The starting design was an 89-residue minibinder directed against subunit S of a restriction endonuclease from Bacillota, or possibly one domain of it.

Target: MFGDPQTNDKDLPVMRINEVVSLLRNGATIKQNKDRKGYPITRIETIANRTVDRSRMGYAGITDLSKYEDYILQDGDILMSHINSVTHMGKSAIYEKNADENIIHGMNLLCLRPKVNIVIPYFLYRYFQMDYFYEQVLSITKKAVNQASMTIKDLGNLTLIVPDMESQMLYVDLVRQSDKSKFYG

Starting design: MSLEFLLEEIKKLKKRKEEIIDIDNEELDSLFEKSISFFEDLLKEKSKKGKDGFEDLSEEEQDVVIDFFFYLIVEFFREVEEDEKRKRQ

The two are predicted to dock like this:
């Protein structure tokens, strides 16, 4: 049996983004330098290719994470552009943690942390790639002379379809199997 | 996962659609028919070679299957939402 739509504690399979994430915020304000020393810090260009690109990080010589514990990226976090040109609004990437790495979430990207009992991170990431989602982002986007932006509050109030967990798991299992096939082919 | 299993999951969703969604949605009906037809043809082709698993598909075939499945799931639950709204009016 595919999952029951009522397992989401609601009669309807629609939720606000704020309801499916435990975190939705901007990153730490850190003045970066060119020395490429210390833990990496995300920048707007980190997600330019809809991936978390380790070669496009910033640095500030930070070697003590105790001040930044709340900004350390966790596996499954989704980074999203909320200040950019209009065509890049809502662009996102999913963070898949490598081994013991620590990456600090820097300002000018939002971090969305899925509530995994409600939505599988990769399913949510894939949903954010839909043209439908981009149209919703445009509807809450404010355009200025040189850039576009959206607020955290408006983004959090956007709705999405939340299929039952069994349907999400089936989809993610297929994706996982395709990644394995790519490594063997 | 076998292609037969995936086809059966699509058919289960279609049966569930017929049981719980009262109002016709031609686009959703067409999506189910296309998905079933696609998987039936794919299964027929692959079963002759004994390679009827998702992992046996080409990369391009896998991408198509993944995208169809995602879209079908989202559209089904979107129609569930729309149908429930209509019932409450």

The binder laid its third helix across the target. Its Ile66, Phe69 and Phe70 met a helical surface including target Tyr127, Tyr171 and Leu174, while its Phe77 reached the loops bearing Pro13 and Pro163. Binder Arg16 and Asp67 formed salt bridges with target Asp164 and Arg126, respectively. All structures and effects on binding described here were computed, and none was measured in a laboratory.

## Position 77

With isoleucine in place of the binder's Phe77, predicted affinity decreased sharply. The ring had rested against target Pro13, Pro163 and Asp164, and without it the binder could not be placed reliably. A smaller, branched side chain probably could not reproduce the broad face that an aromatic ring offers to prolines.

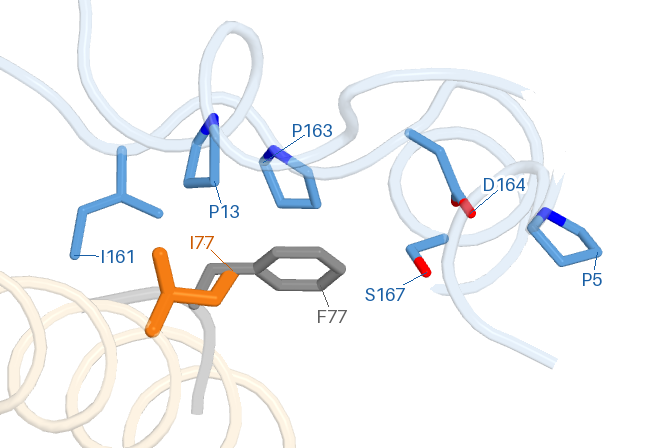
Isoleucine in place of Phe77 near target Pro13, Pro163 and Asp164, with the old side chain gray, the new one orange and target residues blue. Dashes in these pictures mark polar contacts in a single prediction; the text follows the consensus of the predictions, so the two can differ.

## Positions 9, 13 and 16

This mutant carried asparagine in place of Glu9, arginine in place of Leu13 and methionine in place of Arg16, and its modelled interface deteriorated greatly. Position 9 lost target Leu170, position 16 lost its salt bridge to target Asp164, and position 13 still made no lasting contact. The binder shifted, also breaking the bridge from its Asp67 to target Arg126. Lost charge pairing may have contributed, but no mutation was isolated.

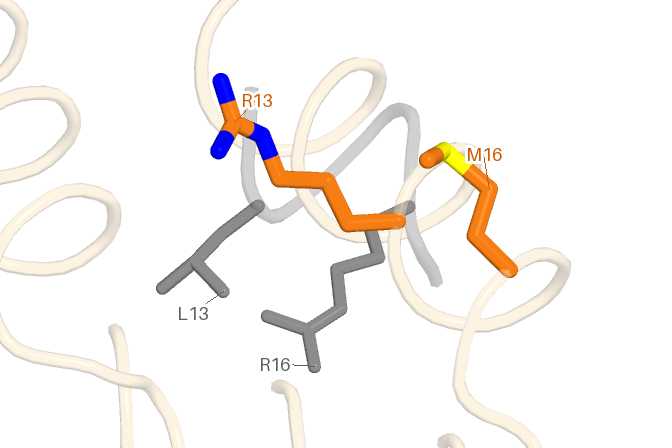
Methionine in place of Arg16 and arginine in place of Leu13, with the old binder superposed on the new pose and no target residue nearby.

## Position 23

Glutamate in place of Ile23 made the binder more likely to bind, by the model, and was carried forward. Neither side chain at this loop position touched the target consistently, so the contacts did not explain the gain. A charged residue may simply have suited an exposed loop better.

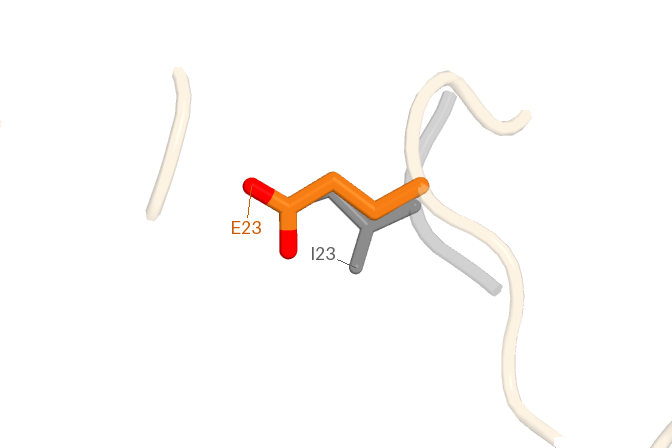
Glutamate in place of Ile23, with no target residue close enough to show.

## Positions 1, 55 and 77

Serine in place of Met1, aspartate in place of Glu55 and valine in place of Phe77 together made the modelled interaction much weaker. Met1 had lain against target Leu170, Asp173 and Leu174, Glu55 had hydrogen-bonded to Gln177, and Phe77 had met Phe2, Pro13 and Pro163. No dependable binding position remained. Losing the ring may have sufficed, given the isoleucine result, although all three side chains were shortened.

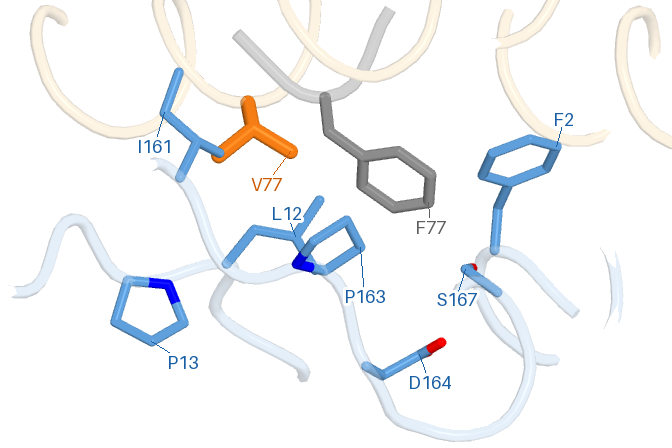
Valine in place of Phe77, near target Phe2, Pro13 and Pro163.

## Position 17

Phenylalanine in place of Lys17 caused a large decrease in predicted affinity. Neither residue engaged the target steadily. Elsewhere, binder Val74 lost target Tyr127, and target Ile161 exchanged binder Arg78 for Phe77 as a partner. The bulky ring may have disturbed the binder's own helix packing, but these contacts gave no clear cause.

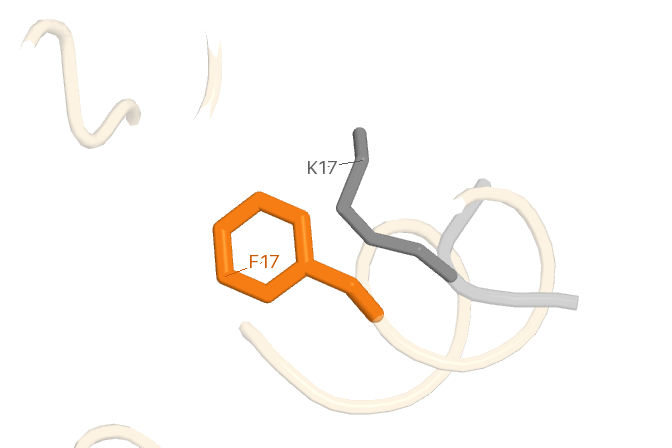
Phenylalanine in place of Lys17, with no target residue in range.

## Positions 66, 70 and 81

A mutant with leucine in place of Ile66, isoleucine in place of Phe70 and arginine in place of Glu81 was far less likely to bind, by the model. Ile66 had fitted against target Tyr171, Leu174 and Val175; Phe70 against Phe123, Arg126, Tyr127, Met130 and Tyr171; and Glu81 against Pro13 and Val14. The mutant's placement was uncertain. Removing a ring from such aromatic surroundings was a plausible cause, though inseparable from the other mutations.

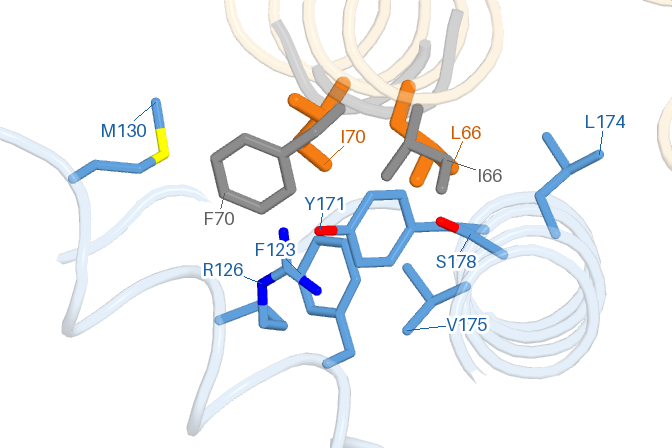
Isoleucine in place of Phe70 and leucine in place of Ile66, near target Phe123, Tyr171 and Leu174.

## Position 88

Glutamine in place of Arg88 left predicted affinity essentially unchanged and was not retained. The arginine had only grazed target Asp9 and Leu12, and glutamine made no persistent contact, suggesting that this charge contributed little. Binder Met1 also lost touch with target Leu170.

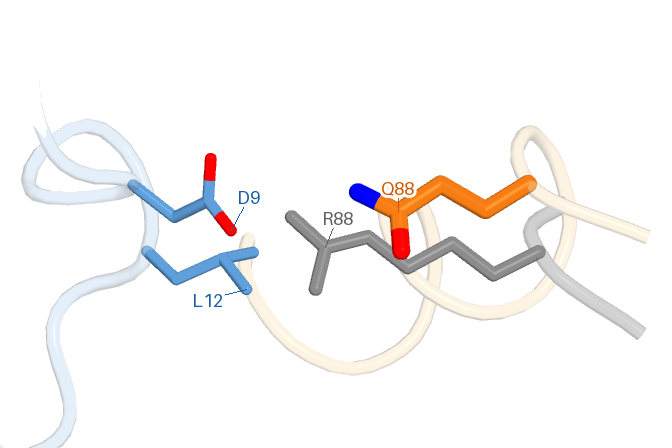
Glutamine in place of Arg88, beside target Asp9 and Leu12.

## Position 74

The mutant with alanine in place of Val74 had a much weaker modelled interaction. Valine had nestled against target Tyr127 and Met130, whereas alanine merely brushed Ile161. Binder Asp67 and Phe70 both lost contact with target Arg126. Trimming the valine probably left a hydrophobic gap and loosened the neighboring stretch of interface.

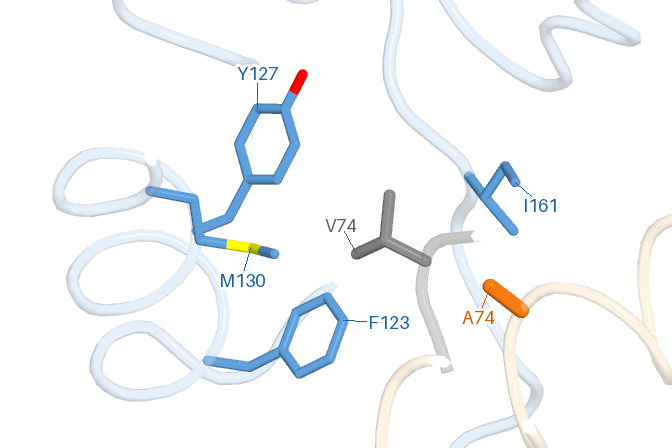
Alanine in place of Val74, among target Phe123, Tyr127, Met130 and Ile161.

## Positions 54, 67 and 78

Combining leucine in place of Phe54, tryptophan in place of Asp67 and leucine in place of Arg78 made the modelled interface deteriorate severely. Phe54 had covered target Leu174, Gln177 and Ser178, Asp67 had paired with Arg126, and Arg78 had leaned on Tyr132 and Ile161. The model found no convincing arrangement for the mutant. Tryptophan could not preserve the salt bridge, but its share of the loss was unknown.

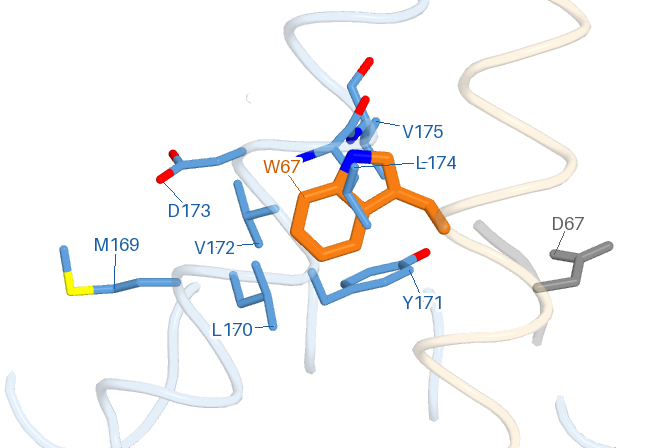
Tryptophan in place of Asp67, with the mutant superposed on the earlier pose, near target Leu170, Tyr171 and Leu174.

## Positions 55, 73 and 81

With leucine in place of Glu55, alanine in place of Ile73 and aspartate in place of Glu81, predicted affinity increased. This became the best design so far, with Glu23 retained. Leu55 lay against target Gln177, replacing a hydrogen bond. Ala73 kept target Pro163 but gave up Ser167, and Asp81 preserved the contacts with Pro13 and Val14. Binder Tyr71 gained a hydrogen bond to target Arg126, and binder Val74 reached Ile161. Smaller side chains may have let the helix settle more snugly, though no single mutation could be credited.

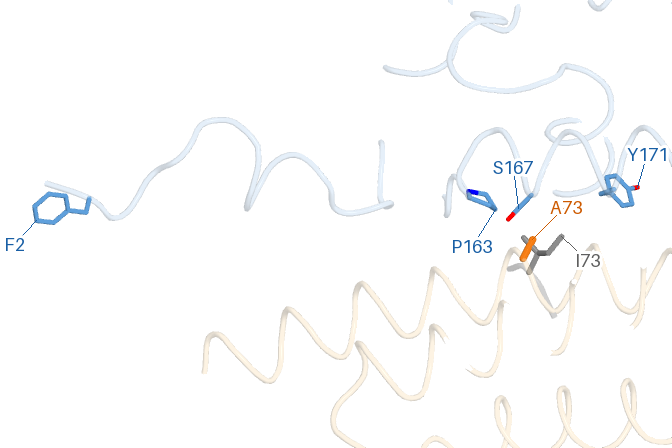
Alanine in place of Ile73, near target Pro163, Ser167 and Tyr171.

## Position 69

Arginine in place of Phe69 left the binder much less likely to bind, by the model. The phenylalanine had covered target Leu170 and Leu174, and the mutant had no well-defined position on the target. Those leucines offered nothing to compensate a buried charge, which probably explained the loss.

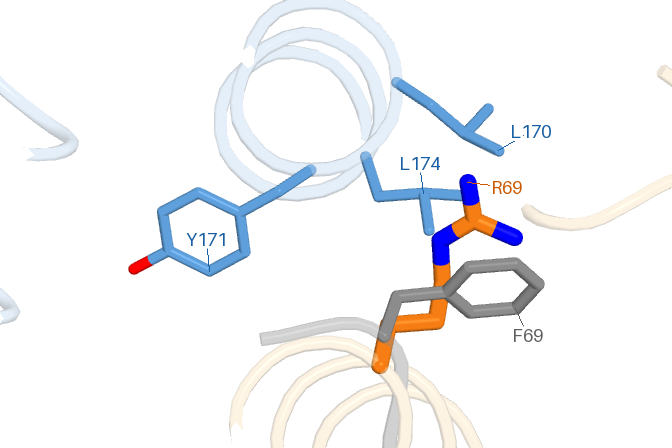
Arginine in place of Phe69, with the mutant overlaid on the earlier pose, beside target Leu170, Tyr171 and Leu174.

## Positions 6, 54 and 71

Glutamate in place of Leu6, tyrosine in place of Phe54 and histidine in place of Tyr71 lowered predicted affinity steeply. Leu6 and Phe54 had both touched target Leu174, and Tyr71 had hydrogen-bonded to Arg126. The complex could no longer be modelled with confidence. Added polarity around Leu174 may have been responsible, as may the altered hydrogen-bonding partner for Arg126.

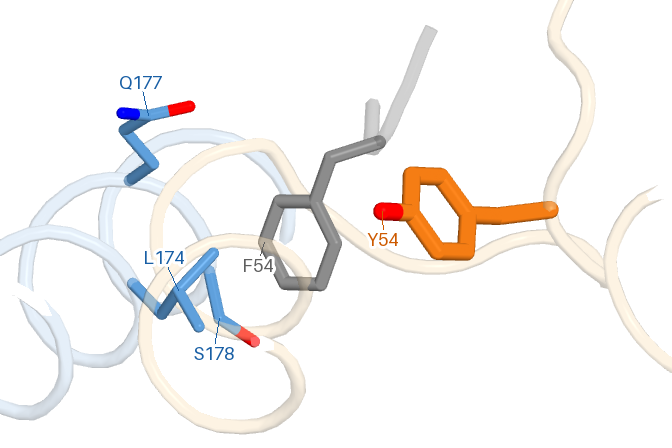
Tyrosine in place of Phe54, with the mutant aligned to the earlier pose, near target Leu174, Gln177 and Ser178.

## Positions 1, 67 and 88

The modelled interaction became far weaker with glutamate in place of Met1, proline in place of Asp67 and glutamine in place of Arg88. No reliable placement emerged. Glutamate put a charge where methionine had met target Leu170, Asp173 and Leu174. Proline removed the acid that paired with target Arg126 and could have kinked the helix. Arg88, which lacked stable contacts and had tolerated glutamine before, was the least likely cause.

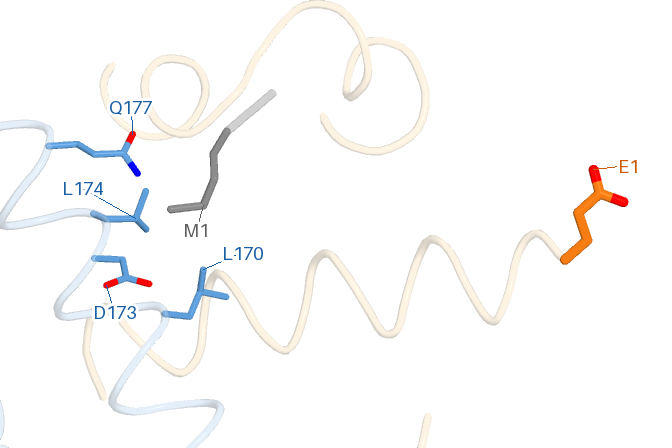
Glutamate in place of Met1, with the mutant set onto the earlier pose, near target Leu170, Asp173 and Leu174.

## Position 65

Isoleucine in place of Val65 made no appreciable difference to the modelled interface, and valine was kept. Both residues only skimmed target Leu174, so the extra carbon apparently found little to cover.

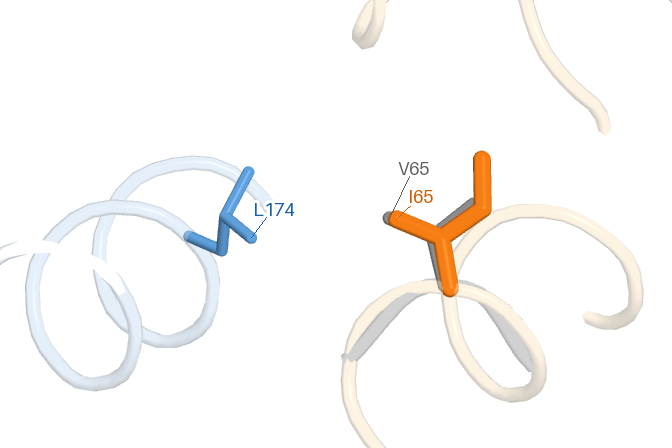
Isoleucine in place of Val65, next to target Leu174.

## Positions 62, 77 and 81

Lysine in place of Gln62, threonine in place of Phe77 and glycine in place of Asp81 produced a marked fall in predicted affinity. Lys62 lost the hydrogen bond to target Ser178. Thr77 touched target Pro13 and Ile161 but no longer Pro163 or Asp164, and Gly81 made only glancing contact with Leu12 and Pro13. The binder moved, separating its Asp67 from target Arg126 and its Phe70 from Arg126 and Tyr127. This again suggested a need for the ring at position 77, although glycine may also have destabilized the helix.

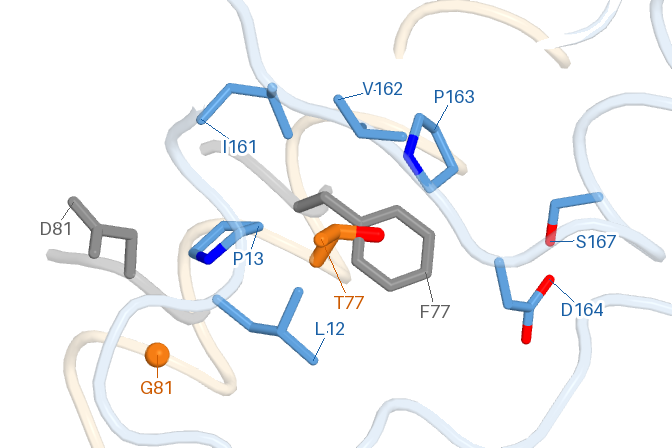
Threonine in place of Phe77 and glycine in place of Asp81, near target Leu12, Pro13 and Pro163.

## The final design and the target's preferences

The best design overall carried Glu23, Leu55, Ala73 and Asp81. Its interface was predicted with confidence, and by the model it was far more likely to bind than the starting design.

Final design: MSLEFLLEEIKKLKKRKEEIIDEDNEELDSLFEKSISFFEDLLKEKSKKGKDGFLDLSEEEQDVVIDFFFYLAVEFFREVDEDEKRKRQ

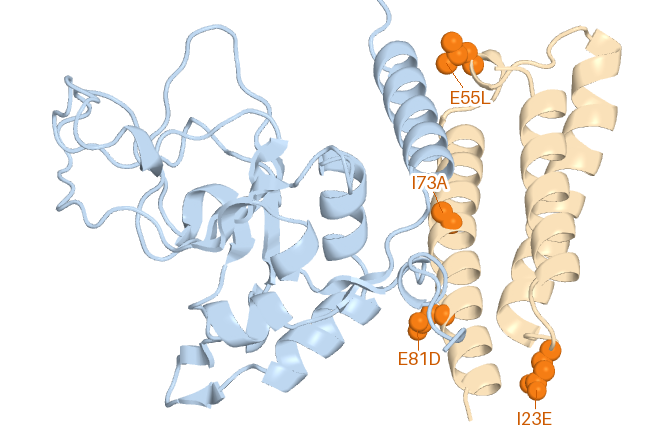
The whole final complex, with the target pale blue, the binder pale orange and side chains differing from the start as orange spheres.

The predictions favored a hydrophobic face on the binder's third helix. Single mutations supported phenylalanine at 77 against target Pro13 and Pro163, phenylalanine at 69 over Leu170 and Leu174, and valine rather than alanine at 74 beside Tyr127. Contacts and combined mutations suggested, less firmly, keeping binder Phe70 in the target's aromatic patch, and binder Met1, Leu6, Phe54 and Ile66 around target Leu174.

At the margins, the favored design paired binder Asp67 and Tyr71 with target Arg126, binder Arg16 with Asp164, and binder Glu59 and Asp63 with Lys182. Glutamate at 23 helped away from the interface, while Leu55, Ala73 and Asp81 were supported only as a set. Positions 65 and 88 tolerated the replacements tried. The predictions argued against shrinking the hydrophobic anchors, putting charge against the target's leucines, introducing phenylalanine at 17 and, more tentatively, placing proline or glycine within the binding helix.